User: A tryptophan on a helix, with tyrosines nearby, marks the binding site on this WYL domain-containing protein from Mycobacteriaceae.

The target is: MRSGPDTSLFDPDTADPSLPTATLLIDRSASWMFDYYPLRVLKEFPDGSCEASMTYASEQWMTRFVLGFGAAVRVLAPAGLAEQVRQSASAALAAYRVGIDSAGE

The starting minibinder is: SNNLSKEQIELIDKLIEKIFKAAGIPPDKDPELFKYLKKQFEEDGLSALEMHKELLKRGYSKEKAKEIIRMYNRANQYFYAYFGAQ

Structure prediction before any mutation:
């Protein structure tokens, strides 16, 4: 038995089954993510993109994580996480649009 | 400067020790890396690419840098799971 924290909770093969799993669509331009993050490939597509799963414990953490990749990563499931990511992206976009609206020539 | 409790800071120290152990780095042999990783936890750093560049600057090989980052990302998720749910 190991003492101290057990980070294997998030490894694809030993993850805690009580924790939620996100299904992500990952563009070819972000394939480097597999070198750093505990992603499990579910399906590969001919264009080099893939579907992958990732276990997470915090919707807030996962939202920040996904948003860091811009359009290269999209949440396919669960729907609640996808909606949280969409809302956060919309809020960020709205902040930039203030400048566009004021440029009415 | 951050709002972390003593228990949270102690967990961060233990997680960094686990990262060092997994990467084969005795904690007392690179105290500057220890401080860097602690700052990443305290500031909620998530950029693997920034960490990769920094580890290369510190003289780690590409493969060692990837191992450290893999362990950091797992440890960072554990910290948030432990802090918010446990």
């Amino acid at each position: 038995m190991r003492s101290g924290p057990d980070t294997s909770l998030f490894d694809p093969d030993t993850a805690d089954p009580s924790l939620p799993t996100a299904t992500l669509l990952i563009d070819r331009s972000a394939s480097w993510m597999f070198d750093y993050y505990p992603l499990r490939v579910l399906k590969e597509f001919p264009d080099g993109s893939c579907e992958a799963s990732m276990t997470y414990a915090s919707e807030q953490w996962m939202t920040r994580f996904v948003l860091g990749f811009g359009a290269a990563v999209r949440v396919l499931a669960p729907a609640g996480l996808a909606e949280q990511v969409r809302q956060s992206a919309s809020a960020a976009l709205a902040a930039y649009r203030v400048g566009i609206d004021s440029a009415g020539e | 400067s951050n709002n972390l409790s003593k228990e949270q800071i102690e967990l961060i120290d233990k997680l960094i020790e686990k990262i060092f152990k997994a990467a084969g780095i005795p904690p007392d042999k690179d105290p500057e890396l220890f401080k860097y990783l602690k700052k990443q936890f305290e500031e909620d750093g998530l950029s693997a690419l920034e960490m990769h560049k920094e580890l290369l600057k510190r003289g780690y090989s590409k493969e060692k840098a990837k191992e450290i980052i893999r362990m950091y990302n797992r440890a960072n998720q554990y910290f948030y799971a432990y802090f918010g749910a446990q």

How do they meet?

Expert: The structures and binding outcomes here are all computed predictions, not experimental measurements. That tryptophan, the target's Trp61, touches binder Leu46, Asn76, Gln77 and Tyr80. The binder's third and fourth helices meet target Tyr36 and Tyr37, while its first helix rests on Pro5 in the target's N-terminal loop.

User: What does the binder mutant N73F+R74I do?

Expert: It is expected to enhance affinity greatly, and becomes the best design so far. On the fourth helix, Phe73 gives up asparagine's hydrogen bond to the target's Tyr36 backbone but packs against both Tyr37 and Trp61. Ile74 trades a salt bridge with target Asp11 for contact with Leu9 and Phe10, and the pose shifts. Hydrophobic side chains probably suit this greasy surface, though neither substitution is isolated.

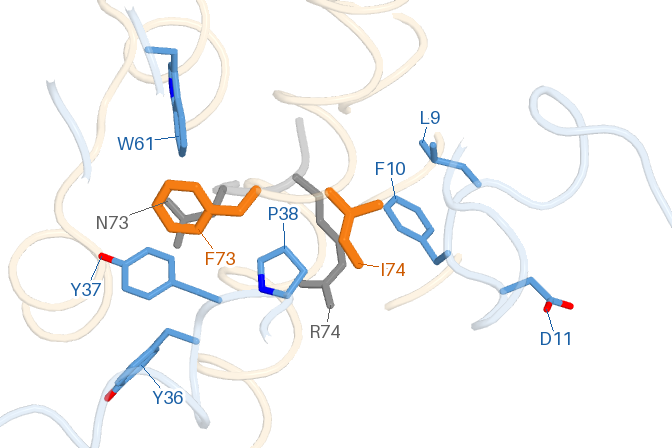
N73F+R74I near target Phe10, Tyr37 and Trp61, with old side chains gray, new ones orange and target residues blue. In every panel, a dashed line is a polar contact in that particular model; the text follows the consensus of the predictions, so the two can differ.

User: What if S47Q+Q77H is added?

Expert: Affinity is expected to fall, so both are dropped. Binder loop residue 47 loses its faint contact with target Tyr37. His77 keeps glutamine's hydrogen bond to the target's Thr55 backbone but leans on Trp61 instead of Tyr56, perhaps a poorer fit.

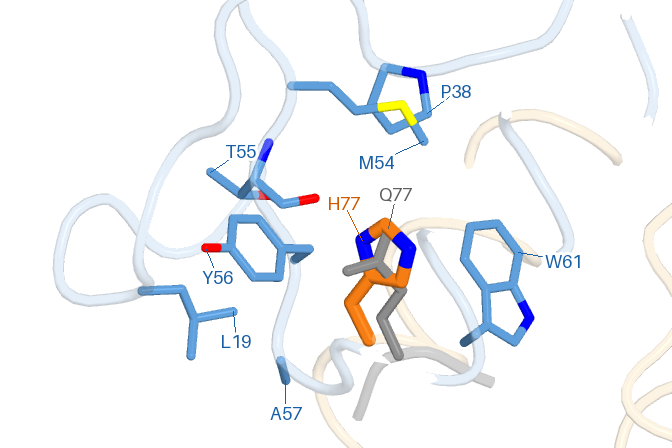
Q77H beside target Thr55, Tyr56 and Trp61.

User: And I19E+I69N+F73Y+A75M?

Expert: This mutant is expected to reduce affinity sharply, and no reliable binding arrangement emerges. Binder Ile19, Ile69 and Phe73 cover target Phe10, Tyr36, Tyr37 and Trp61 in the best design so far. Making them more polar may be the cost, but individual effects are unclear.

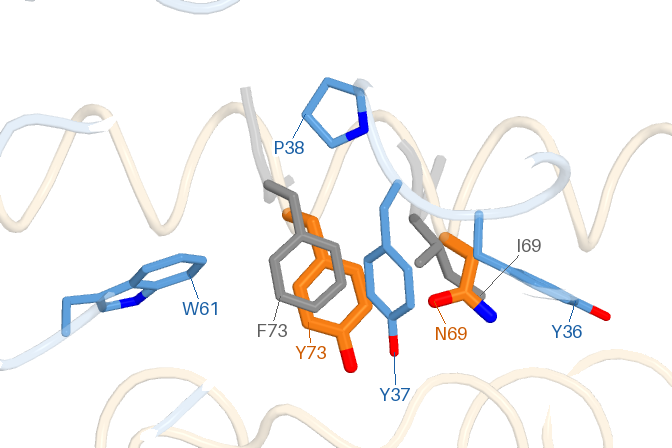
F73Y and I69N by target Tyr36, Tyr37 and Trp61.

User: How does L49E+F73S fare?

Expert: A large reduction in affinity is expected. Glu49, on the third helix, loses leucine's contact with target Trp32. Ser73 hydrogen-bonds to the target's Tyr36 backbone but no longer reaches Trp61, suggesting that this bond cannot replace the lost packing.

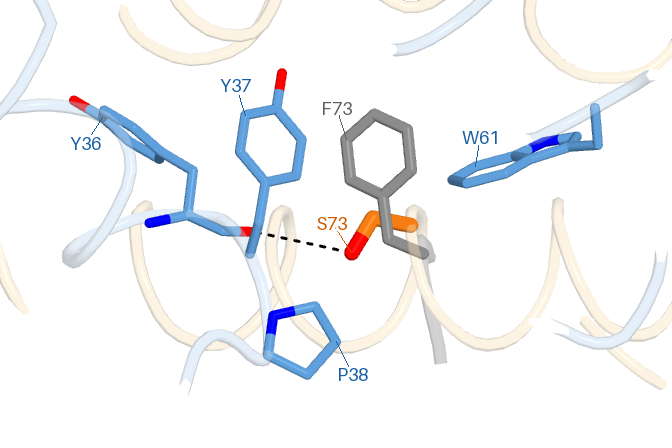
F73S near target Tyr36, Tyr37 and Trp61.

User: What about L15Q+A48L+R70K+A81V?

Expert: These are expected to reduce affinity substantially. Leu48 reaches target Trp32 but loses alanine's packing and backbone hydrogen bond with Tyr37, to which binder residue 70 also stops bonding. The pose shifts and the binder's first helix leaves target Phe10. Crowding at 48 is one possible cause.

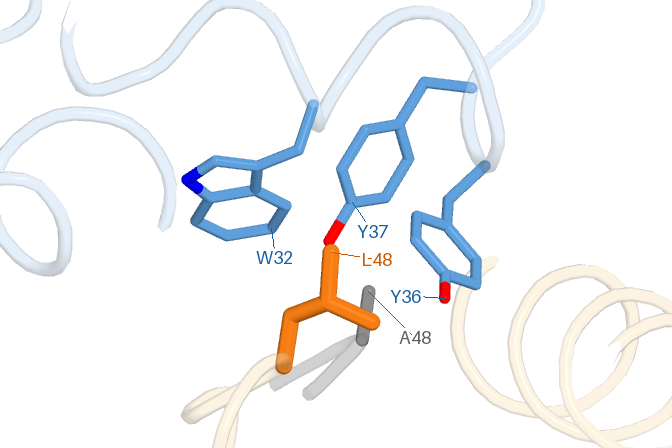
A48L among target Trp32, Tyr36 and Tyr37.

User: What happens with L15R+K18E on the first helix?

Expert: Expected affinity drops steeply. Arg15 gains packing on target Leu9, but Glu18 loses lysine's contact with Phe10 and sits near the target's Asp6, where like charges probably repel.

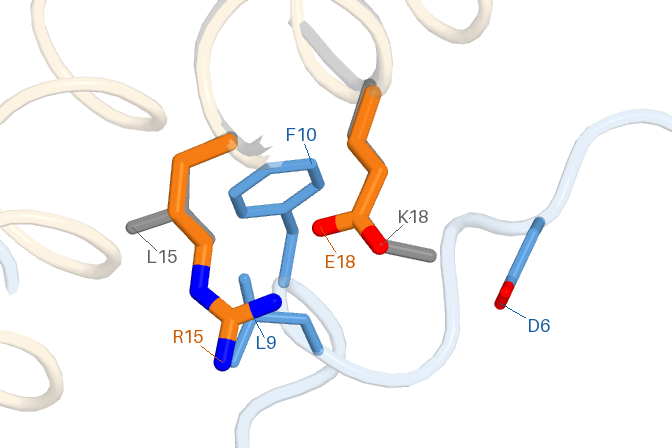
K18E and L15R near target Asp6, Leu9 and Phe10.

User: And L15D+A81I?

Expert: The pair is expected to reduce affinity greatly. Asp15 loses leucine's light touch on target Leu9, while Ile81 keeps contact with target Leu19 and adds Ala57. These modest changes do not explain so large an effect.

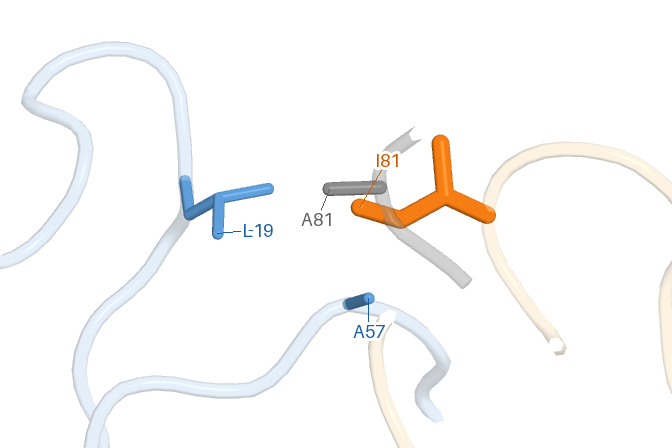
A81I beside target Leu19 and Ala57.

User: What does A22R+N76E do?

Expert: It is expected to enhance affinity, and this mutant becomes the best design so far. Arg22 retains alanine's contact with target Phe10, adding hydrogen bonds to Thr7 and a salt bridge with Asp11. Glu76 packs on and hydrogen-bonds to target Trp61, which asparagine only grazes. Both plausibly help, although binder Asp44 loses its salt bridge with target Arg64.

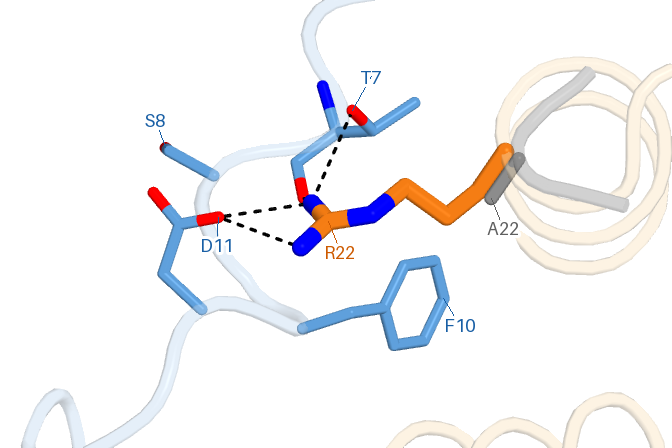
A22R by target Thr7, Phe10 and Asp11.

User: How about R22K+L46M+L49K+R70K on top of that?

Expert: Affinity is expected to rise, so all four carry forward. The pose shifts, and Lys22 pairs with target Asp13 instead of Asp11. Lys70 hydrogen-bonds to the target's Phe34 backbone rather than Tyr37's, and packs on Tyr36 and Tyr37. Met46 and Lys49 preserve the leucines' contacts, while the first helix gains packing on target Pro5. R70K also appears in an earlier, unfavorable mutant, so context may matter.

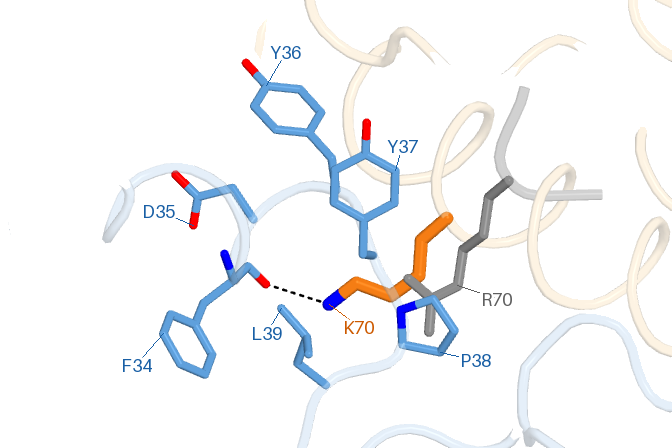
R70K near target Phe34, Tyr36 and Tyr37.

User: What follows from K22F+I74M?

Expert: They are expected to reduce affinity markedly. Phe22 lands on target Phe10 and forfeits the Asp13 salt bridge. Met74 keeps target Pro38 and touches Phe10, but loses isoleucine's hold on Pro12 through Ala15. A positive charge and a branched side chain may fit this loop better.

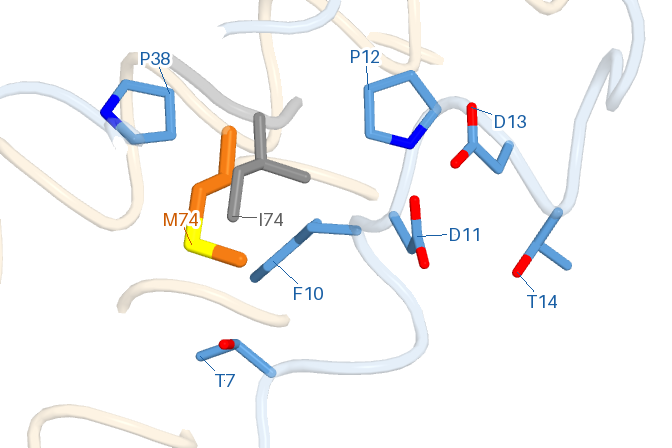
I74M near target Phe10, Pro12, Asp13 and Pro38.

User: And K66E+I69M+K70I+Y78M?

Expert: A severe loss of affinity is expected, and the binder's placement becomes uncertain. The substitutions remove Lys66's salt bridge with target Asp35, along with the hydrogen bonds from Lys70 and Tyr78 to the target backbone. Glu66 might also repel Asp35.

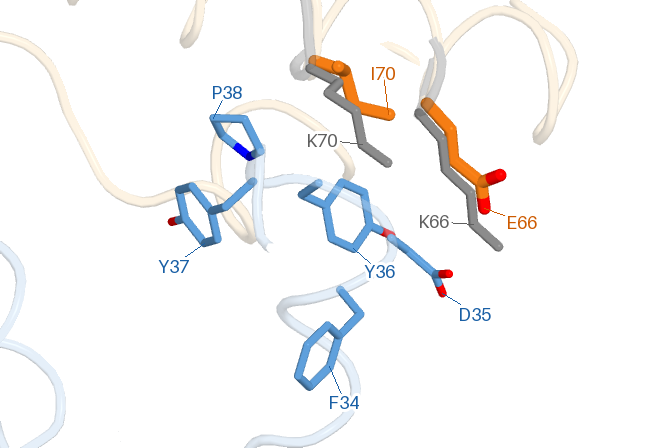
K70I and K66E overlaid on the earlier design's pose, near target Phe34, Asp35 and Tyr36.

User: What about K49E+Q77H?

Expert: This mutant is expected to reduce affinity heavily. Glu49 again fails to hold target Trp32, which both leucine and lysine reach, probably through their larger nonpolar portions. His77 keeps the bond to the target's Thr55 backbone but loses glutamine's other hydrogen bond and packing there.

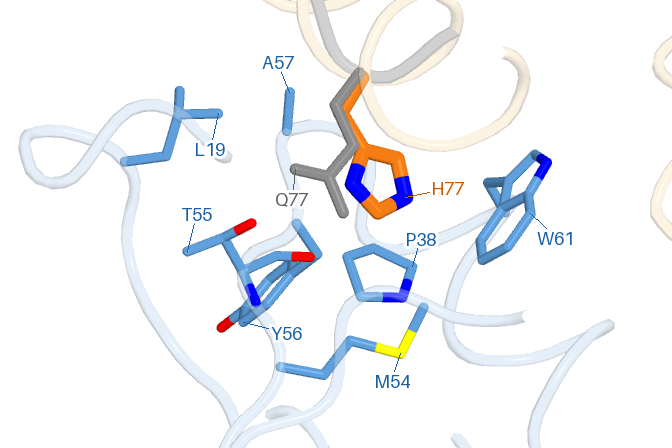
Q77H beside target Thr55 and Tyr56.

User: How does K18L+A75V compare?

Expert: Its expected affinity is much lower. Leu18 loses lysine's hydrogen bond to the target's Thr7 backbone and touches Asp11 instead of Thr7 and Phe10. Val75 only brushes target Phe10, where alanine packs, so extra bulk may displace the loop.

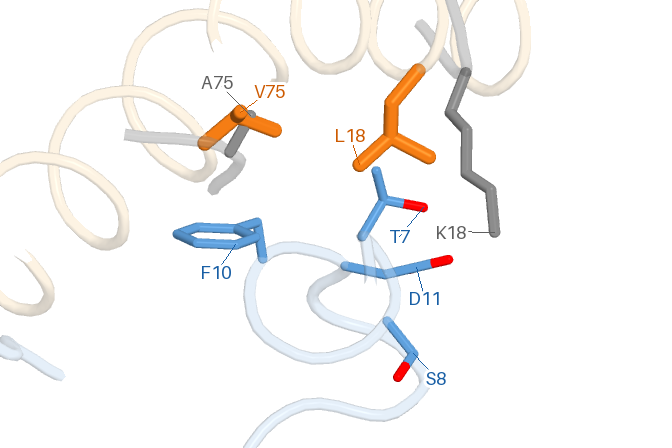
K18L+A75V near target Thr7, Phe10 and Asp11.

User: What of M71A+F73S+I74M+Y78L?

Expert: Together they are expected to reduce affinity greatly. Ala71 loses target Pro12, Ser73 loses Trp61, and Met74 exchanges Pro12 through Ala15 for Leu9 and Phe10. Leu78 packs on the loop but lacks tyrosine's hydrogen bond to the target's Asp6 backbone. The fourth helix's grip seems to suffer throughout.

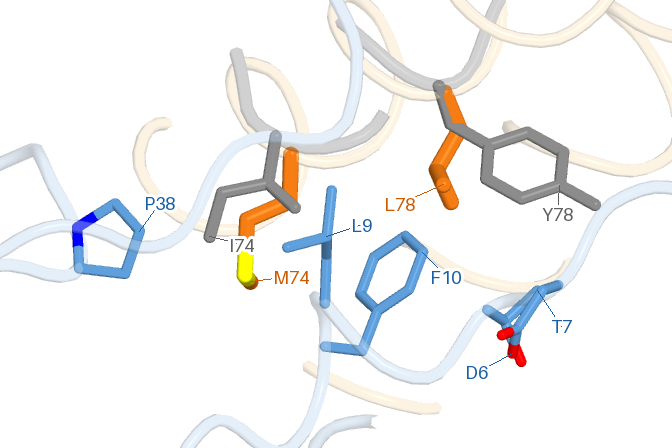
I74M and Y78L near target Asp6, Phe10 and Pro38, with the old binder overlaid on the new pose.

User: And D44E+M46V+A75F+E76P?

Expert: Affinity is expected to fall a long way. Glu44 loses the salt bridge with target Arg64, and the shorter Val46 no longer holds Trp61, Arg64 or Phe65. Phe75 scarcely meets target Phe10. Pro76 cannot hydrogen-bond to Trp61 as glutamate does, and may distort its helix.

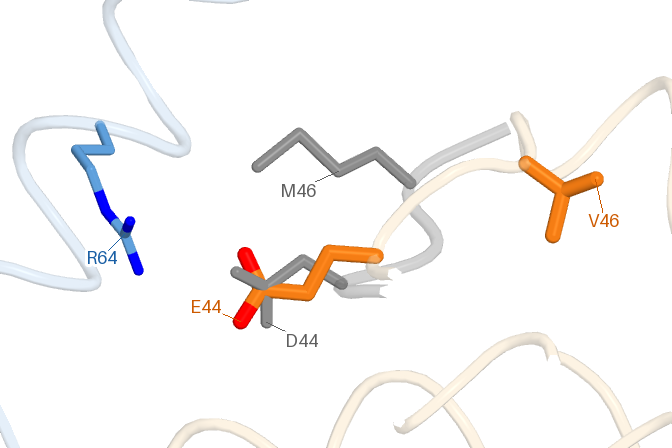
M46V and D44E by target Arg64, with the old binder overlaid on the new pose.

User: What does E10M+Q77E do?

Expert: Affinity is expected to stay about the same, so the best design so far stands. Binder Met10 adds target Gly4 to its Pro5 contact. Glu77 still hydrogen-bonds to target Thr55, swaps that residue's backbone for Tyr56's, and touches Leu19. Both positions seem to tolerate these changes, unless their effects cancel.

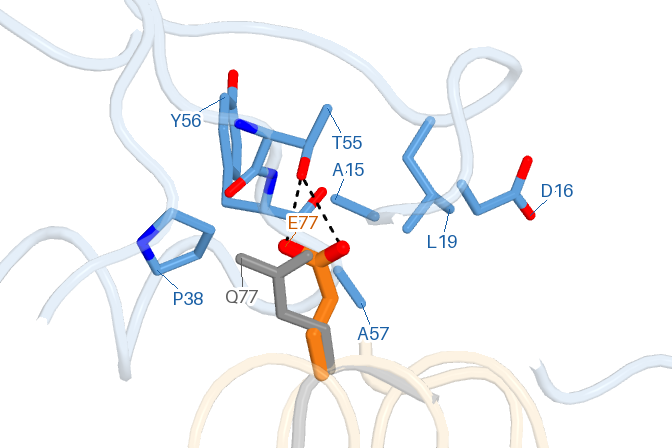
Q77E near target Leu19, Thr55 and Tyr56.

User: Which design is best overall?

Expert: The one carrying A22K+L46M+L49K+R70K+N73F+R74I+N76E. It is expected to enhance affinity greatly over the start, and its interface is predicted with confidence.

Its sequence is: SNNLSKEQIELIDKLIEKIFKKAGIPPDKDPELFKYLKKQFEEDGMSAKEMHKELLKRGYSKEKAKEIIKMYFIAEQYFYAYFGAQ

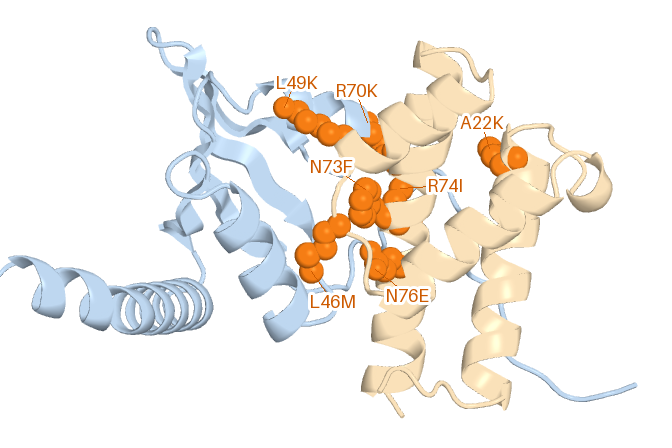
The final complex, with target pale blue, binder pale orange and side chains that differ from the start as orange spheres.

User: What does this target want from a binder?

Expert: The predictions favor a hydrophobic center, though every substitution comes in combination. Binder Phe73 spans target Tyr37 and Trp61, Ile74 fits between Pro38 and the N-terminal loop, and methionine or leucine at 46 covers Trp61 and Phe65. Leucine or lysine at 49 reaches target Trp32, and alanine appears to suit the close approaches at 48 and 75.

Around that center, they favor positive charges at binder positions 22 and 66 facing target aspartates, and Lys18, Lys70 and Tyr78 bonding to the target backbone. Glu76 hydrogen-bonds to target Trp61, and glutamine or glutamate at 77 to Thr55.

The features to avoid, each seen only in mutants with lower predicted affinity, are acidic side chains at 15, 18, 49 or 66, serine at 73, methionine at 74, histidine at 77, and added bulk at 48 or 75.